Interviewer: This site mixes greasy patches with polar and positively charged side chains on helices and loops. How does a nanobody cover the first while satisfying the second? The target is an MSMEG_0570 family nitrogen starvation response protein from Cytophagales, possibly one domain of it.

Target: MPETYVHIQWPDGRDETIYSPSSVIRTYFEPGTELNLPDFEQRCATALQHASRRVRETYGYECTAAMAEKHRMAAAIQAIRRTHPGPDESTVRILTIH

Starting nanobody: QVQLVESGGSLVQPGGSLRLSCAASGRTISDLVIGWFRQAPGKEREFVAAIIVKFDITNYADSAKGRFTLSRDNTKNTVYLQMNSLKPDDTAVYYCAAAEEVIEDYSESEFKYWGQGTQVTVSS

Predicted structure:
Amino acid sequence: MPETYVHIQWPDGRDETIYSPSSVIRTYFEPGTELNLPDFEQRCATALQHASRRVRETYGYECTAAMAEKHRMAAAIQAIRRTHPGPDESTVRILTIH
Amino acid sequence: QVQLVESGGSLVQPGGSLRLSCAASGRTISDLVIGWFRQAPGKEREFVAAIIVKFDITNYADSAKGRFTLSRDNTKNTVYLQMNSLKPDDTAVYYCAAAEEVIEDYSESEFKYWGQGTQVTVSS
């Protein structure tokens, strides 16, 4: 299945799933690892942007799901930065990838 | 435009160690995926190992796991492949390769730039 789901835990303890319409995101995350928030931010944005490009190259249309997920993740990260003490030193835990 | 120059290949005995270098020019390695491939006589070129340099993400073929280790020196714009516990089956020309973009897998087609190769021979 080309679609991929990355299960994570935010620094505030909430679990969440990132959706990707392609498997490109698998090369950027490994289950059982922790990333500081800025590192997670860069990997997530890079992977979803390229997932959108892969859909465009394969099917010839913009993948709104990948771009929406990129924006959703950016908003979630900003929310952590506003509310969590020491956000740039806090970690996102990669739980599983399906 | 990226140019890659491999070095460090030589003749070693079984069980020996060797460190290969891949020096890049034209682009900083921090913007690249650097891979190692090898081709033994009469065989197809096969994946050995790769590093997504920006994120320090490494991946190894099954034949390399536990024996080979990637590292990098950004100041020399160079990636290294440390090869330990070498076996005769490791005899091959080793190629450094680079990709500029995110890769989905480690197939040859993902890599745009290639070096000329360096010979590794494991023989008693």

Designer: All structures and binding effects here are computed, not measured. Numbering is sequential along each chain, and every mutation is in the binder. Its CDR2 loop supplies Ile52, Phe55 and Ile57, and CDR3 supplies Val102, Ile103 and Glu104.

Interviewer: What about F55W with E104H?

Designer: Phe55 packs against target Tyr28, Gln42 and Arg43, while Glu104 hydrogen-bonds to target Ser23, touches Val24 and salt-bridges Arg54. The pair is predicted to bind more weakly, with no reliable pose. Extra ring bulk or the lost charge could be responsible.

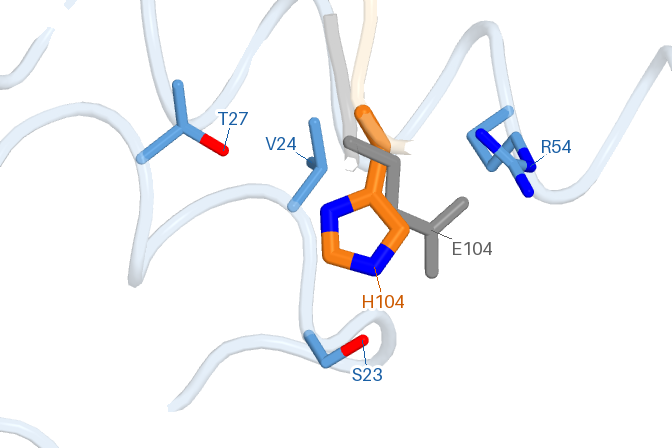
E104H beside target Ser23, Val24, Thr27 and Arg54, with the old side chain gray, the new orange and target residues blue. The close-ups each come from a single predicted structure, whose polar contacts are dashed; only those that persist from model to model count as bonds in the text.

Interviewer: And I52Y, K54Y, F55E and E104S, again from the start?

Designer: Ile52 rests on target Thr27, Lys54 has no steady partner, and Phe55 and Glu104 hold the contacts just described. The predicted effect is negative, and the placement uncertain. Losing both a packing ring and a salt bridge may explain it.

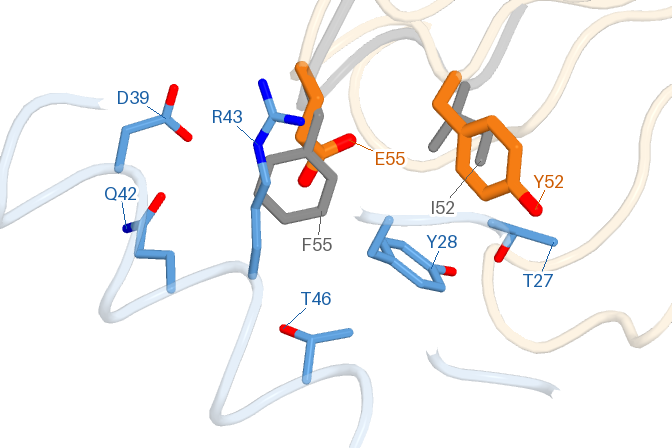
F55E and I52Y on the earlier pose, near target Thr27, Tyr28 and Arg43.

Interviewer: What does I103T do alone?

Designer: Ile103's backbone hydrogen-bonds to target Thr27. The mutation is expected to help, giving a new best design so far. Thr103 packs on target Val24, binder Lys54 reaches target Gln42, and binder Glu101 gains target His50 and a salt bridge to Arg53. Glu104 loses its salt bridge and Val24 contact, and Val102 loosens from target His50, so the benefit may come from the loop resettling.

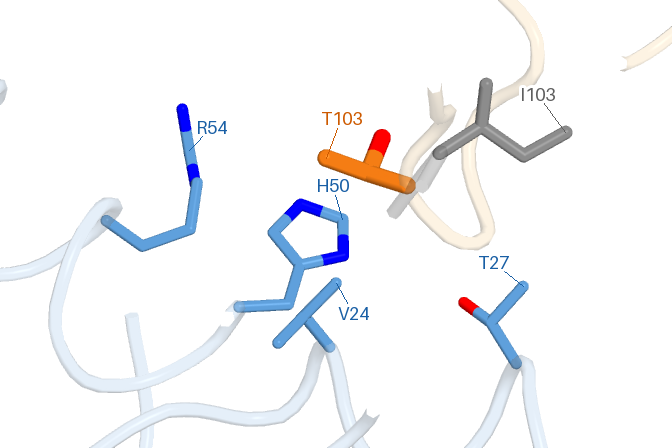
I103T near target Val24, Thr27, His50 and Arg54.

Interviewer: On that design, what of F55H, I57F, E101Q and T103L?

Designer: Phe55 and Ile57 share target Tyr28 and Arg43, Glu101 holds target His50 and Arg53, and Thr103 touches target Val24. Binding is predicted to be much weaker, without a dependable pose. Altered packing and a neutralized acid are both suspects.

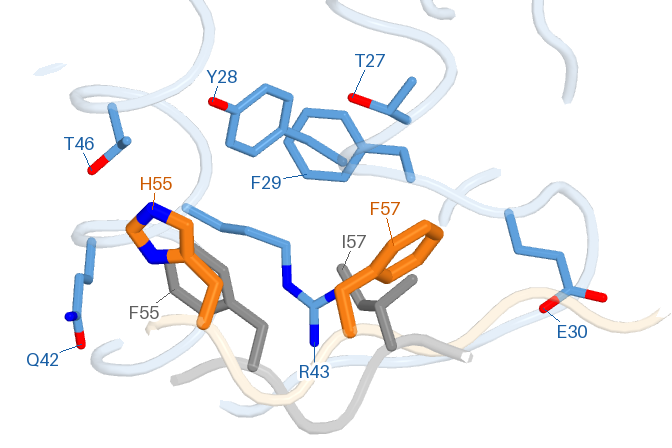
F55H and I57F near target Tyr28, Gln42 and Arg43.

Interviewer: How about K54R, V102D, T103I and E104D?

Designer: Lys54 touches target Gln42, Val102 grazes target Val24, Thr27 and His50, Thr103 meets Val24, and Glu104 bonds to target Ser23 and Thr27. The set is expected to hurt. The new aspartates at 102 and 104 salt-bridge target Arg53 and Arg54 respectively, but Glu101 loses its bridge. Asp102 also approaches target Glu57, where repulsion may offset the gains.

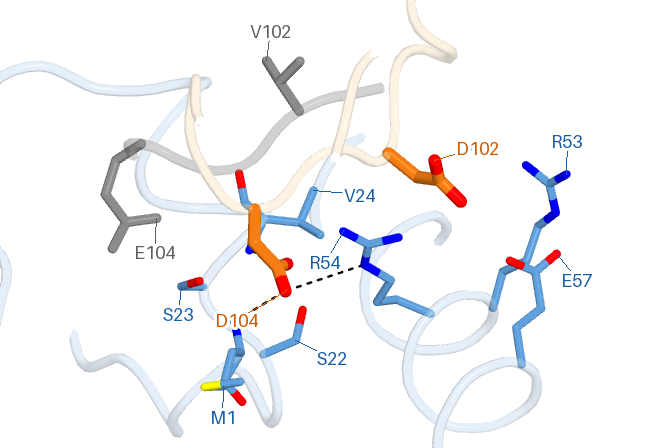
E104D and V102D, with the old binder laid onto the new pose, near target Arg53, Arg54 and Glu57.

Interviewer: And V102G by itself?

Designer: Val102 only brushes target Val24, Thr27 and His50. The predicted effect is strongly negative, with no settled pose. Such light contacts don't explain that, though glycine may loosen the loop.

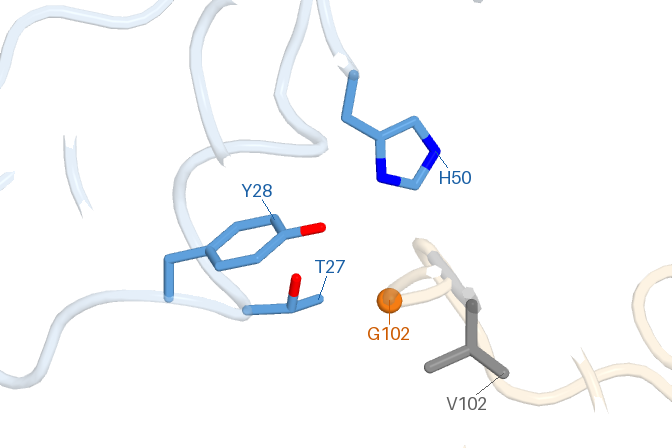
V102G near target Thr27, Tyr28 and His50.

Interviewer: What about V102G with K54S, T103I and E110Q?

Designer: Beyond Val102's light contacts, Lys54 touches target Gln42, Thr103 touches target Val24, and Glu110 has no steady partner. This variant is predicted to bind much more tightly and becomes the best design so far. Ser54 makes no lasting contact, and the other three new residues only graze the target. Binder Tyr106 now packs on target Thr27, and Glu101 gives up its His50 packing and Arg53 salt bridge for a backbone hydrogen bond to Arg53. Glycine's effect apparently depends on its neighbors, and no single mutation earns the credit.

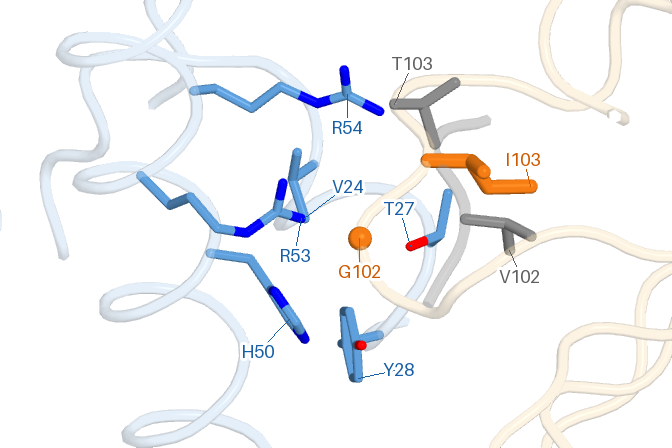
T103I and V102G near target Val24, Thr27, His50 and Arg54.

Interviewer: From there, I52D?

Designer: Ile52 lies against target Thr27 and Tyr28. The mutation is expected to hurt badly. Asp52 hydrogen-bonds to Tyr28, which probably cannot repay losing nonpolar packing and partly burying a charge.

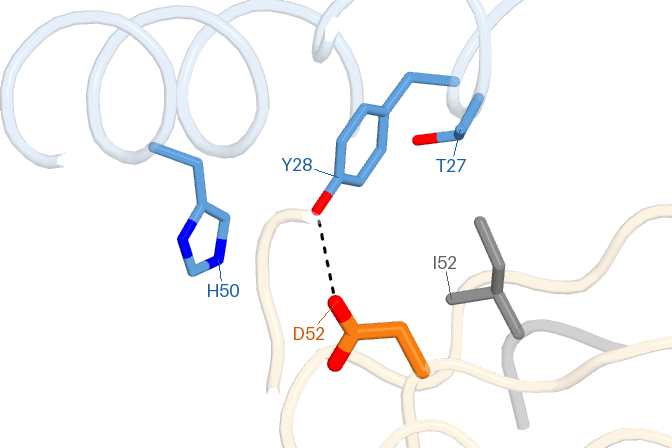
I52D near target Thr27, Tyr28 and His50.

Interviewer: How do F55Y and E104S fare?

Designer: Phe55 contacts target Tyr28, Gln42, Arg43 and Thr46, and Glu104 leans on target Met1 and Arg54. Much weaker binding is predicted, with no trustworthy pose. The added hydroxyl may fit poorly, or serine may be too short.

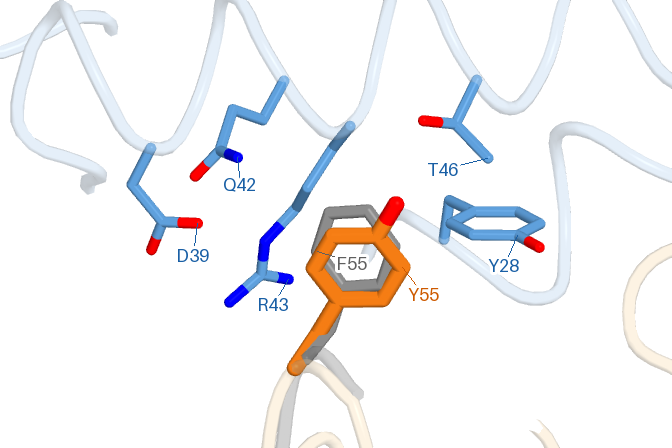
F55Y on the earlier pose, near target Tyr28, Gln42, Arg43 and Thr46.

Interviewer: And F55Y with I57N, G102E and Y106W?

Designer: Phe55 and Ile57 cover target Tyr28 and Arg43, Gly102 skims the helix bearing target His50, and Tyr106 rests on target Thr27. The predicted effect is strongly negative, leaving the pose unresolved. A more polar CDR2 or a bulkier CDR3 could contribute.

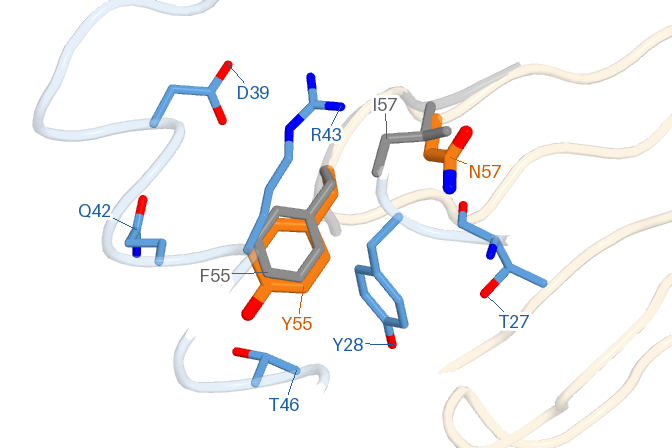
F55Y and I57N on the earlier pose, near target Tyr28 and Arg43.

Interviewer: What about I52F and G102A?

Designer: Ile52 contacts target Thr27 and Tyr28, while Gly102 lies lightly against the target. These are expected to hurt greatly, and no clear pose emerges. Both add bulk, so crowding is plausible.

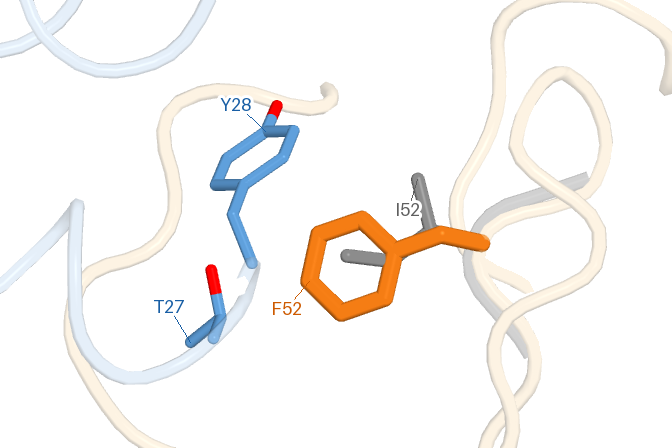
I52F on the earlier pose, beside target Thr27 and Tyr28.

Interviewer: And N59S with Q110E?

Designer: Asn59 has no steady contact, and Gln110 just reaches target Arg54. The pair is predicted to bind more tightly, making it the best design so far. Glu110 salt-bridges Arg54, and Glu104 gains packing on target Ser23 and Val24, although Glu101 loses its bond to target Arg53. Charge pairing is the likely reason, but Ser59, still without a partner, could act indirectly.

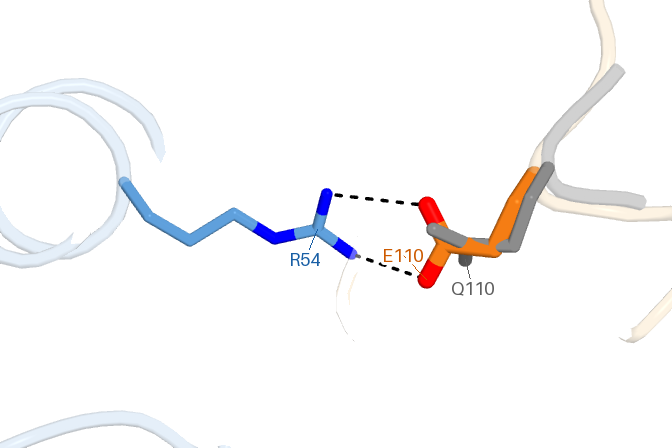
Q110E beside target Arg54.

Interviewer: Building on that, G102D and E104D?

Designer: Gly102 makes a backbone hydrogen bond with target Arg54, and Glu104 salt-bridges it while packing on target Ser23 and Val24. The predicted effect is negative. Asp104 keeps the bridge and hydrogen-bonds to target Ser22, Ser23 and Val24. Asp102 packs on target His50 but again nears target Glu57. Repulsion is plausible, though these aspartates never appear separately.

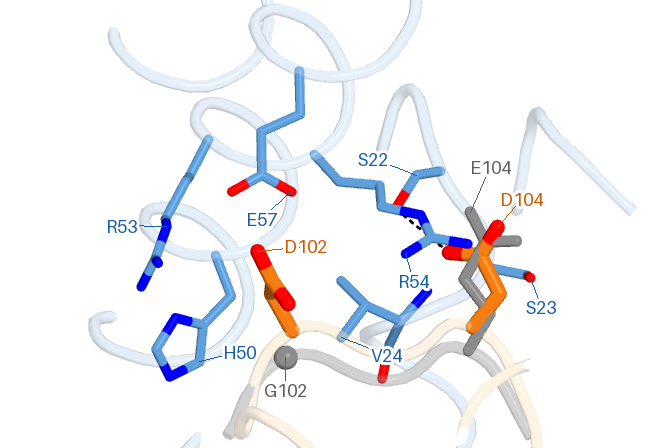
E104D and G102D near target Ser23, His50, Arg54 and Glu57.

Interviewer: How about F55W, E104G, Y106F and E110D?

Designer: Phe55 sits in the patch around target Tyr28, Tyr106 touches target Thr27, and both glutamates pair with target Arg54. The variant is predicted to bind far more weakly and lacks a reliable pose. Removing one acid and shortening the other may leave Arg54 poorly matched.

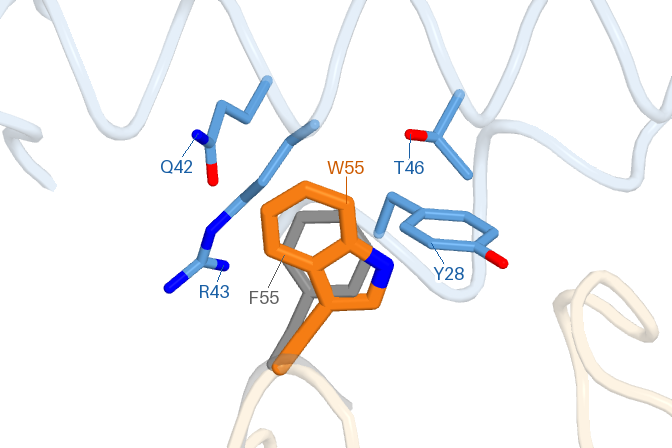
F55W on the earlier pose, near target Tyr28, Gln42, Arg43 and Thr46.

Interviewer: And I57F alone?

Designer: Ile57 packs against target Tyr28 and Arg43. The mutation is expected to hurt. Phe57 keeps both and adds target Phe29, and Ile103 gains a backbone bond to target Thr27, but Ile52 loses Thr27. The larger ring may displace its neighbor.

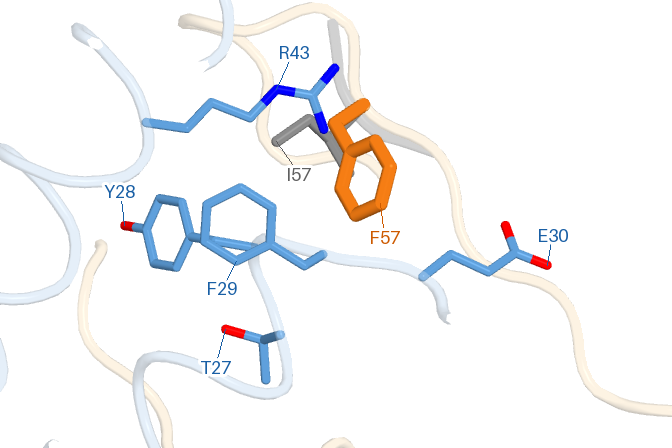
I57F near target Tyr28, Phe29 and Arg43.

Interviewer: What of I52V and E104R?

Designer: Ile52 covers target Thr27 and Tyr28, and Glu104 pairs with target Arg54. The predicted effect is strongly negative, with no convincing placement. Arginine would face a like charge, and valine offers less packing surface.

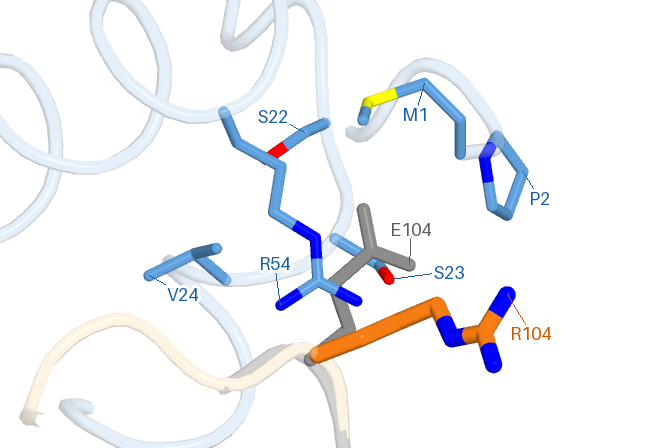
E104R on the earlier pose, near target Ser23, Val24 and Arg54.

Interviewer: And I52V, F55Y, G102K and E104A?

Designer: Ile52 and Phe55 meet target Tyr28, while Gly102 and Glu104 engage target Arg54. Much weaker binding is predicted, and the pose is undetermined. Adding a positive charge while deleting an acid probably suits this basic patch poorly.

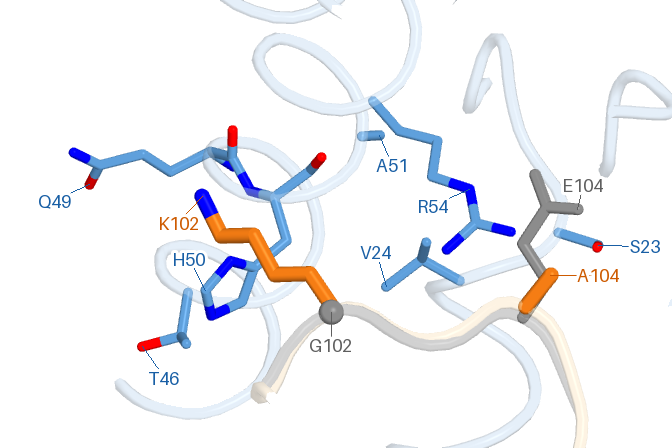
E104A and G102K on the earlier pose, near target His50 and Arg54.

Interviewer: What about F55H, I57R, E104W and Y106R?

Designer: Phe55 and Ile57 contact target Tyr28 and Arg43, Glu104 binds target Arg54, and Tyr106 meets target Thr27. The set is expected to hurt severely, with no firm pose. It plausibly spoils both packing and charge matching.

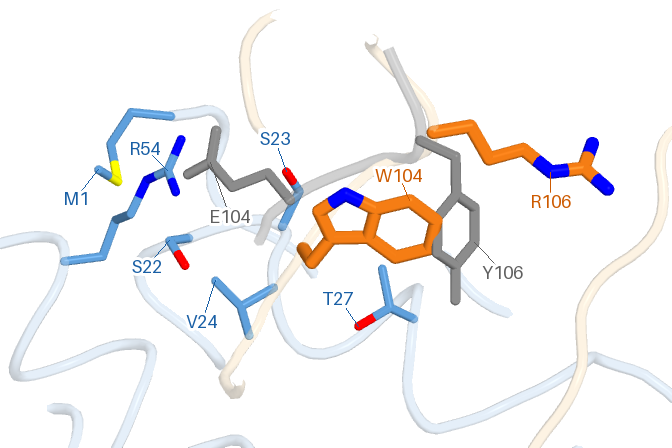
E104W and Y106R on the earlier pose, near target Val24, Thr27 and Arg54.

Interviewer: Which design is best overall?

Designer: The one from the N59S and Q110E trial. It differs from the start by K54S, N59S and V102G, has a confidently modelled interface, and is predicted to bind much more tightly.

Final nanobody: QVQLVESGGSLVQPGGSLRLSCAASGRTISDLVIGWFRQAPGKEREFVAAIIVSFDITSYADSAKGRFTLSRDNTKNTVYLQMNSLKPDDTAVYYCAAAEEGIEDYSESEFKYWGQGTQVTVSS

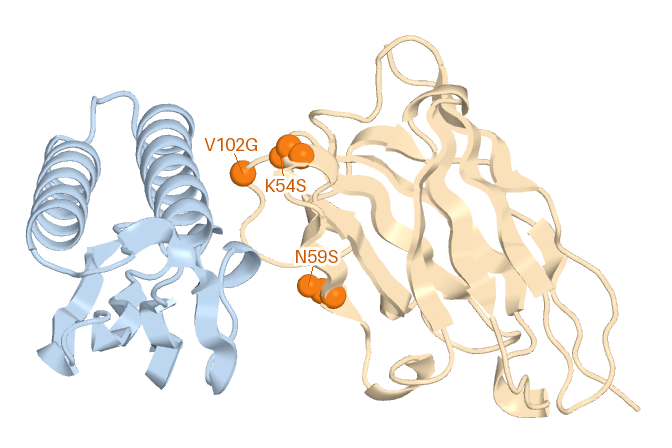
The final complex, with the target pale blue, the binder pale orange and side chains differing from the start as orange spheres.

Interviewer: So what does this target want?

Designer: The predictions favor a nonpolar CDR2 cluster around target Tyr28: Ile52 reaching Thr27, Phe55 reaching Gln42, Arg43 and Thr46, and Ile57 reaching Arg43. In CDR3, they favor Glu104 and Glu110 paired with target Arg54, Glu101 on target His50, and Tyr106 on target Thr27. Gly102 bonds to Arg54 through its backbone, but is favored only alongside its companion mutations.

They disfavor aspartate at binder position 52 and phenylalanine at 57. Less certainly, since those mutations came in groups, they disfavor replacing Phe55 or Glu104, placing an acid at 102 near target Glu57, or bringing positive charge toward the target's arginines.